# Reading a nanobody interface with a NIPSNAP family protein

The target is a NIPSNAP family containing protein from Actinomycetes, possibly a single domain of it. The site spans a helical stretch, the loop that follows, and neighboring strands. The binder is a 118-residue nanobody.

Target sequence: MLYEVREYMVIPGRLSTVIELFNEVTLGLFAKHEMDLVHIGRTWIGQESLNELVYTMRFNDLAEMESKWTAFLQDPEWIAAITAKEADGPLYQSIRRRLLDPGPFDVKAG

Starting nanobody: QVQLVESGGGLVRPGGSLRLSCAASGSLSDLLFVGWYRQAPGKQRELVARITSNGGTYYADSVKGRFTISRDNAKNAVYLQMNSLKPEDTAVYYCNARGPDGDGAGYWGQGTQVTVSS

Residues are numbered sequentially along each chain, without an antibody numbering scheme. All structures and mutation effects here come from computation, not from experiment.

At the start, the nanobody's Leu32 rests against target Leu73 and Trp78, while its Arg50 and Arg98 form salt bridges with target Glu86. Every mutation is in the nanobody, and each design is built on and compared with the best design so far.

## 1. Gly104→Phe

Problem: What does Gly104→Phe do in CDR3?

Solution: Predicted affinity falls. Glycine only grazes target Ile95, whereas phenylalanine lies against Ser94. A small polar residue may be poor company for the ring, or the loop may miss glycine's flexibility.

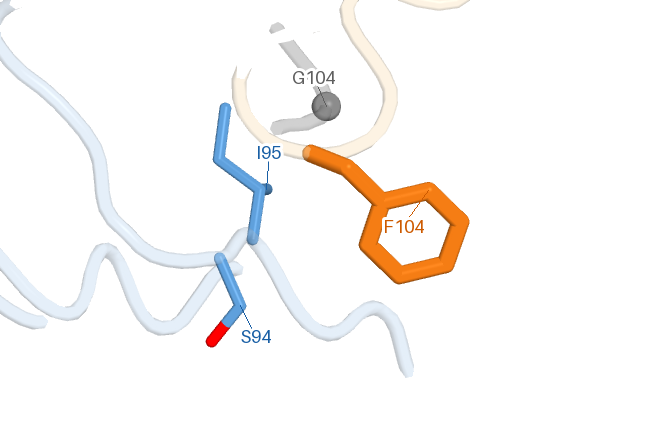
Gly104→Phe beside target Ser94 and Ile95, with the old side chain gray, the new one orange and target residues blue. Only one of the repeated predictions is pictured each time, with dashes for its possible hydrogen bonds; the description keeps to bonds found in a majority of the models.

## 2. Tyr58→Val

Problem: How does Tyr58→Val in CDR2 fare?

Solution: It is a poorer predicted binder. Both side chains touch target Thr83, but valine probably covers less surface. The nanobody's Tyr37 also loses its contact with target Pro90.

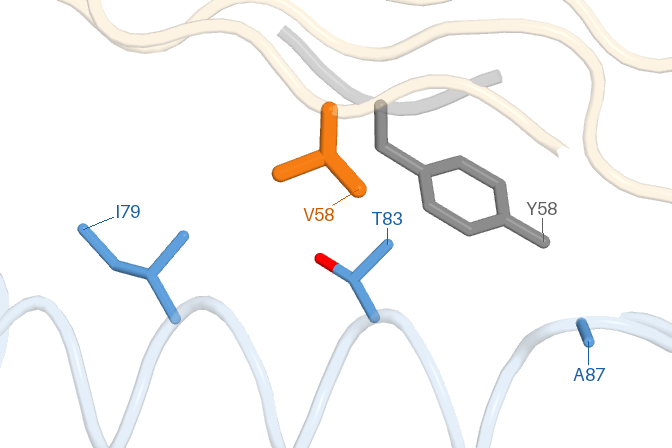
Tyr58→Val with target Ile79, Thr83 and Ala87.

## 3. Pro100→Leu + Asp101→Ser

Problem: What follows from Pro100→Leu + Asp101→Ser in CDR3?

Solution: Predicted affinity is about level, and neither mutation is kept. Like proline, leucine merely brushes target Leu73. Residue 101 gains a backbone hydrogen bond to target Arg6, with no evident net benefit.

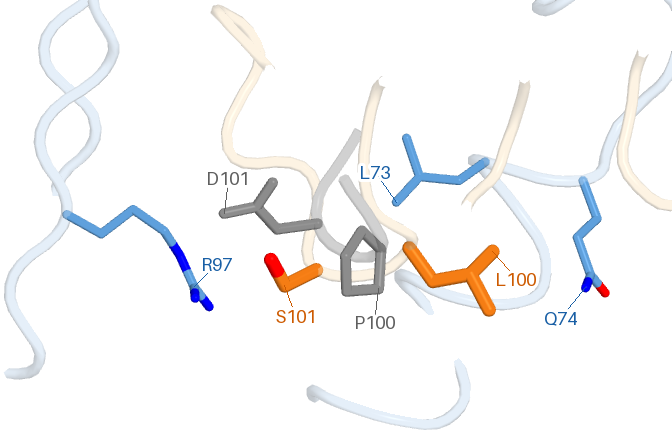
Pro100→Leu + Asp101→Ser with target Leu73, Gln74 and Arg97.

## 4. Leu32→Phe

Problem: What is the effect of Leu32→Phe in CDR1?

Solution: It is predicted to diminish binding. The ring keeps leucine's contacts with target Leu73 and Trp78 and adds Gln74 and Ile79, while neighboring Phe33 settles against target Trp78 and Ile82. These added contacts leave the decline unexplained.

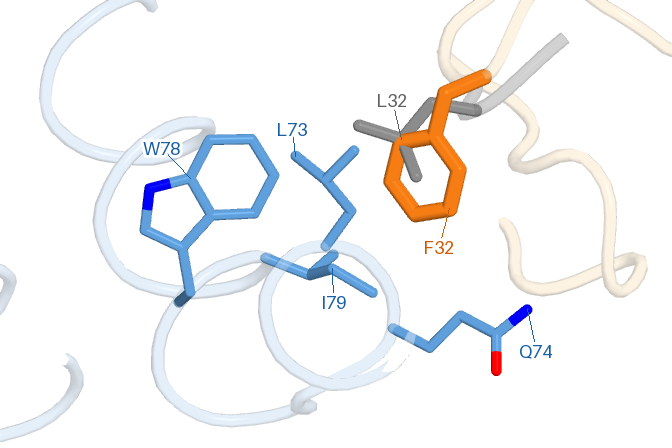
Leu32→Phe with target Leu73, Gln74, Trp78 and Ile79.

## 5. Arg50→Tyr + Ala105→Leu

Problem: How does the complex respond to Arg50→Tyr + Ala105→Leu?

Solution: Predicted affinity falls sharply, and no reliable binding position emerges. Arg50 in CDR2 had hydrogen-bonded to target Thr83 and paired with Glu86, whereas Ala105 in CDR3 only skimmed the target strand. Losing the salt bridge is a plausible cause, though leucine could contribute.

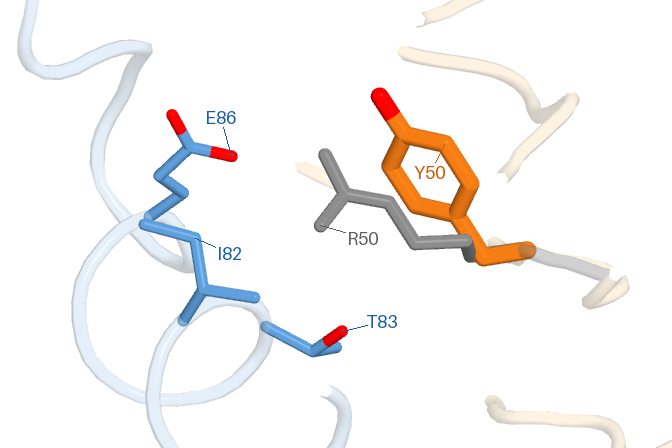
Arg50→Tyr laid onto the earlier design's pose, with target Ile82, Thr83 and Glu86.

## 6. Gly106→Tyr

Problem: What happens with Gly106→Tyr in CDR3?

Solution: Predicted affinity rises, making this the best design so far. Glycine had no steady partner. Tyrosine lies against target Glu86, Pro90 and Tyr92 and hydrogen-bonds to Glu86. Filling this space apparently outweighs the loss of the salt bridge from nanobody Arg98 to Glu86.

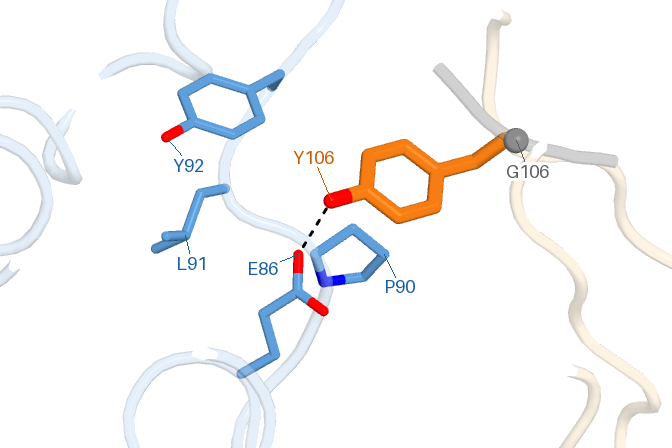
Gly106→Tyr with target Glu86, Pro90, Leu91 and Tyr92.

## 7. Phe33→Leu

Problem: Where does Phe33→Leu in CDR1 lead?

Solution: Predicted affinity is lower. Phenylalanine scarcely reaches target Glu86, while leucine meets Trp78 and Ile79. Other contacts shift too, and nanobody Tyr37 loses its hydrogen bond to the Glu86 backbone, which may offset the gains.

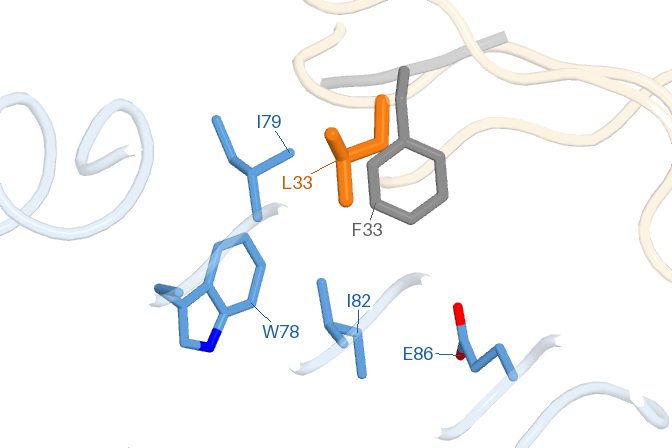
Phe33→Leu with target Trp78, Ile79, Ile82 and Glu86.

## 8. Leu32→Phe

Problem: How does Leu32→Phe behave with Tyr106 present?

Solution: It is predicted to destabilize the complex. Residue 32 keeps target Leu73 but trades Trp78 for Gln74. Nanobody Tyr37 loses its bond to Glu86, and Arg98 approaches the like-charged target Arg6. Either could be costly.

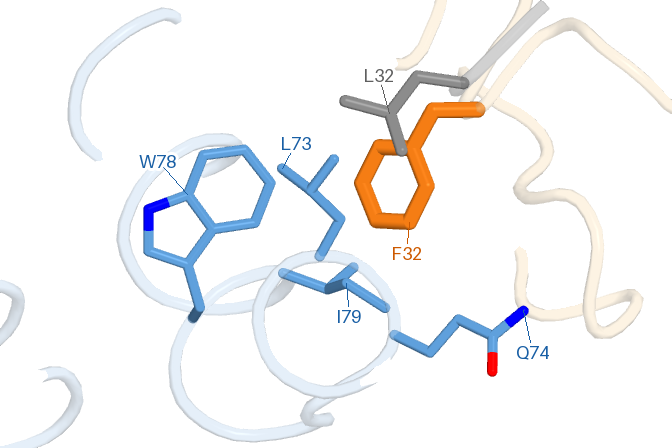
Leu32→Phe with target Leu73, Gln74, Trp78 and Ile79.

## 9. Leu32→Gly + Arg50→Tyr + Asp103→Asn + Tyr106→Gln

Problem: What comes of Leu32→Gly + Arg50→Tyr + Asp103→Asn + Tyr106→Gln?

Solution: This is a far poorer predicted binder, with no dependable placement on the target. It removes Leu32's hydrophobic side chain, Arg50's charge and Tyr106's ring together, and alters the lightly engaged Asp103. No single mutation can be blamed.

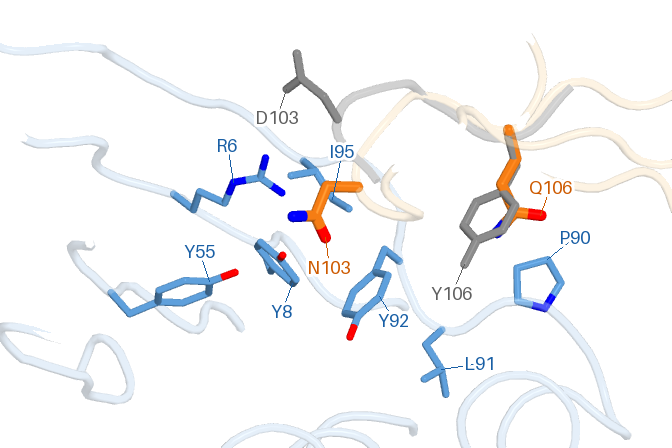
Tyr106→Gln and Asp103→Asn laid onto the earlier design's pose, near target Arg6, Pro90, Tyr92 and Ile95.

## 10. Tyr106→Trp

Problem: What does Tyr106→Trp change?

Solution: Predicted affinity falls. Tryptophan still touches target Glu86 but gives up the hydrogen bond and the contacts with Pro90 and Tyr92. Tyrosine's smaller, hydroxyl-tipped ring seems the closer fit.

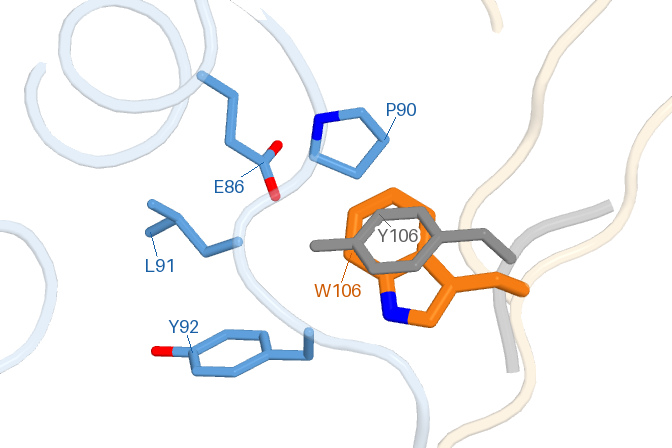
Tyr106→Trp with target Glu86, Pro90, Leu91 and Tyr92.

## 11. Leu32→Phe + Arg98→Tyr + Asp103→Pro + Gly104→Ser

Problem: How does Leu32→Phe + Arg98→Tyr + Asp103→Pro + Gly104→Ser fare?

Solution: The set is predicted to boost binding, and all four carry forward. Where Arg98 made only glancing contacts, tyrosine sits against target Trp78, Glu86 and Tyr92 and hydrogen-bonds to Glu86, as Tyr106 no longer does. Pro103 and Ser104, replacing barely engaged residues, hydrogen-bond to the backbone of target Arg97 and Ile95 respectively.

Phe32 shifts from target Trp78 toward Thr70, and Phe33 takes up Trp78, Ile79 and Ile82. The gain belongs to the combination.

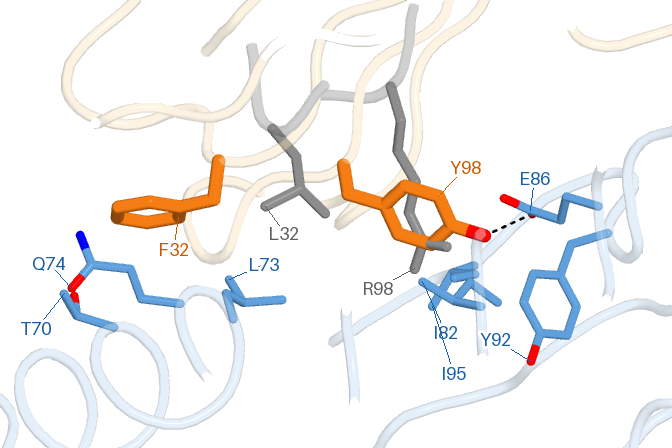
Arg98→Tyr and Leu32→Phe with target Thr70, Leu73, Glu86 and Tyr92.

## 12. Pro103→Asp

Problem: What does the reversion Pro103→Asp do?

Solution: Predicted affinity barely moves, so proline stays. Both residues make the same backbone-to-backbone hydrogen bond with target Arg97. A few contacts shift elsewhere, but the side chain here seems to matter little.

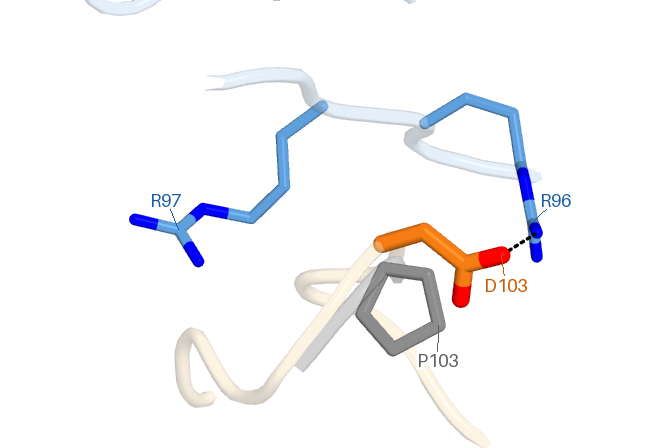
Pro103→Asp with target Arg96 and Arg97.

## 13. Pro100→Leu + Asp101→Arg

Problem: What is the effect of Pro100→Leu + Asp101→Arg?

Solution: The pair is predicted to stabilize the complex and joins the best design so far. Proline had contacted target Leu73 and Arg97, while leucine reaches Glu66 and Trp69. Arginine replaces an aspartate that hardly touched Arg97 and forms a salt bridge with Glu66. Leu100 brought no gain alongside serine in design 3, which hints at a role for the charge, although the background differed.

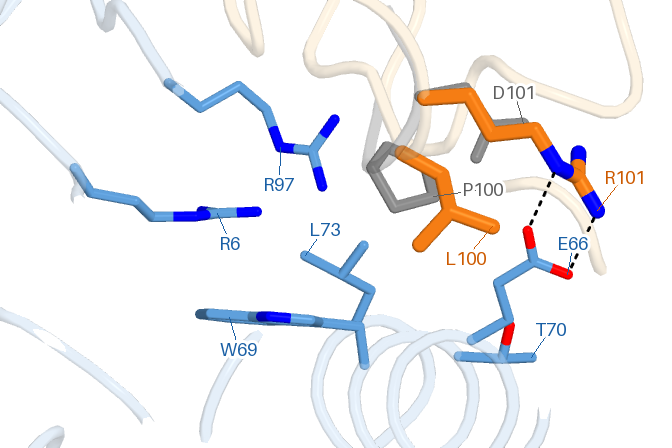
Pro100→Leu + Asp101→Arg with target Glu66, Trp69, Leu73 and Arg97.

## 14. Leu100→Gly + Ala105→Glu

Problem: How does Leu100→Gly + Ala105→Glu compare?

Solution: Predicted affinity is lower. Glycine abandons target Glu66 and Trp69. Glutamate keeps alanine's backbone bond with target Ile95 and forms salt bridges with Arg6 and Arg97, but sits near the like-charged Glu4. Nanobody Tyr98 and Ser104 also lose hydrogen bonds. The new charge pairs apparently cannot cover these costs.

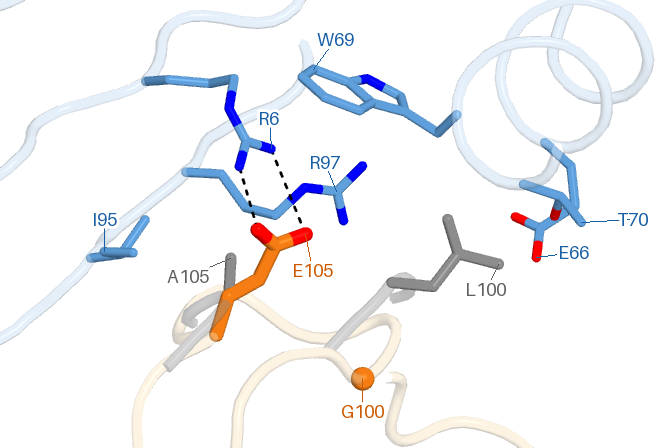
Leu100→Gly + Ala105→Glu with target Arg6, Glu66, Trp69, Ile95 and Arg97.

## 15. Asn54→Lys + Ser104→Asn

Problem: What results from Asn54→Lys + Ser104→Asn?

Solution: Predicted affinity is essentially unchanged, and the pair is dropped. In CDR2, lysine rests on target Gln74, which Asn54 only grazed. Asn104 loses serine's hydrogen bond to target Ile95. The effects may cancel, or both may be small.

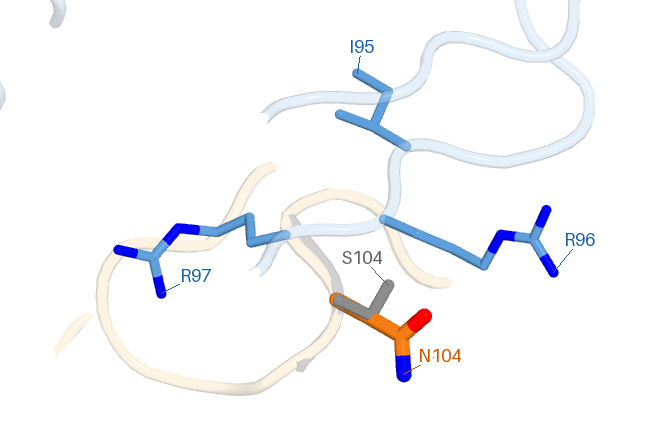
Ser104→Asn with target Ile95, Arg96 and Arg97.

## 16. Arg50→Leu + Ala105→Pro

Problem: What happens with Arg50→Leu + Ala105→Pro?

Solution: Predicted affinity drops steeply, leaving no trustworthy model of the complex. Leucine cannot reproduce Arg50's polar bonds to target Thr83 and Glu86. Proline lacks a backbone NH and may disrupt residue 105's pairing with target Ile95. Either could be responsible.

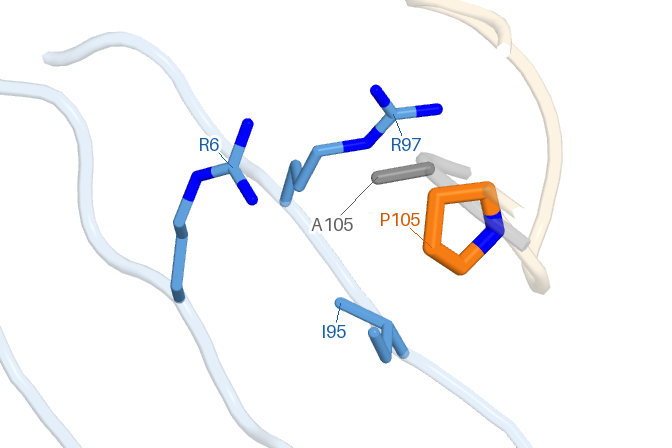
Ala105→Pro laid onto the earlier design's pose, with target Arg6, Ile95 and Arg97.

## 17. Phe33→Leu

Problem: How does Phe33→Leu behave in the current background?

Solution: It is a better predicted binder and is kept. Leucine retains target Trp78 and Ile79 while releasing Leu73 and Ile82, so added contact cannot explain the gain. Unlike in design 7, Phe32 and Tyr98 now occupy this region, and a smaller side chain may fit more comfortably between them.

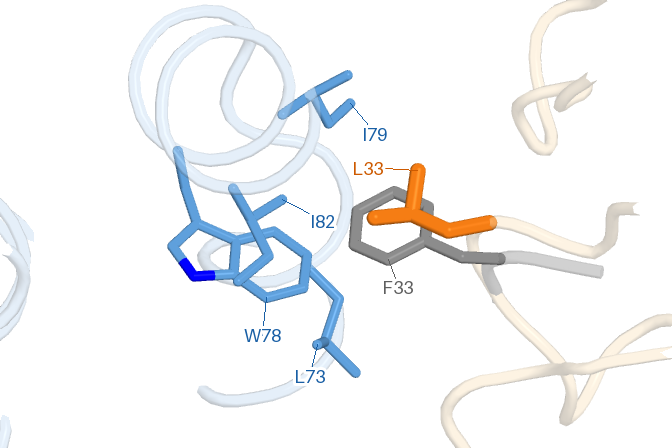
Phe33→Leu with target Leu73, Trp78, Ile79 and Ile82.

## What this target wants from a binder

Design 17 is the overall best, with a confidently modelled interface and much higher predicted affinity than the start. It carries Leu32→Phe + Phe33→Leu + Arg98→Tyr + Pro100→Leu + Asp101→Arg + Asp103→Pro + Gly104→Ser + Gly106→Tyr.

Final nanobody: QVQLVESGGGLVRPGGSLRLSCAASGSLSDLFLVGWYRQAPGKQRELVARITSNGGTYYADSVKGRFTISRDNAKNAVYLQMNSLKPEDTAVYYCNAYGLRGPSAYYWGQGTQVTVSS

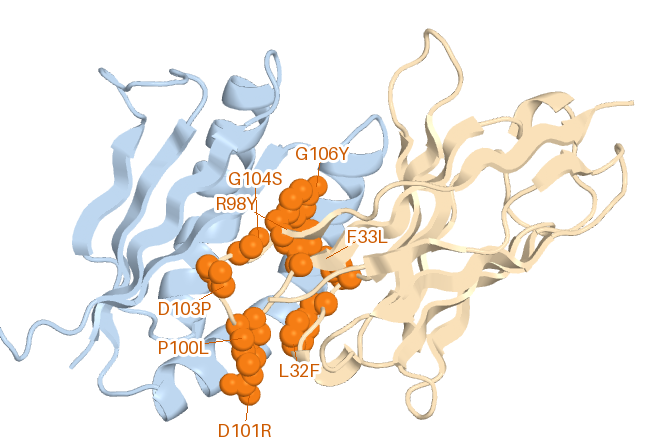
The final complex, with the target pale blue, the nanobody pale orange and side chains that differ from the start as orange spheres.

The predictions favor surrounding target Glu86 with polar partners: a salt bridge from nanobody Arg50 and hydrogen bonds from Tyr37 and Tyr98. Along the helices, they favor hydrophobic side chains, with Phe32 on target Leu73, Leu33 on Trp78 and Ile79, and Leu100 on Trp69. Nanobody Tyr58 covers target Thr83, and Arg101 supplies a positive charge for Glu66.

At the target strand, the favored CDR3 runs residues 102 to 105 alongside Ile95 and Arg97, largely through backbone hydrogen bonds. Position 103 accepts proline or aspartate, 104 and 105 stay small, and tyrosine at 106 lies over target Tyr92 through Ile95.

The predictions argue against valine at 58, phenylalanine at 104 and tryptophan at 106. Replacing Arg50 looks riskiest: every design that does so loses its modelled pose, though none changes it alone. Finally, Phe32 and Leu33 each lower predicted affinity in earlier backgrounds, so they are favored only together with the remodelled CDR3.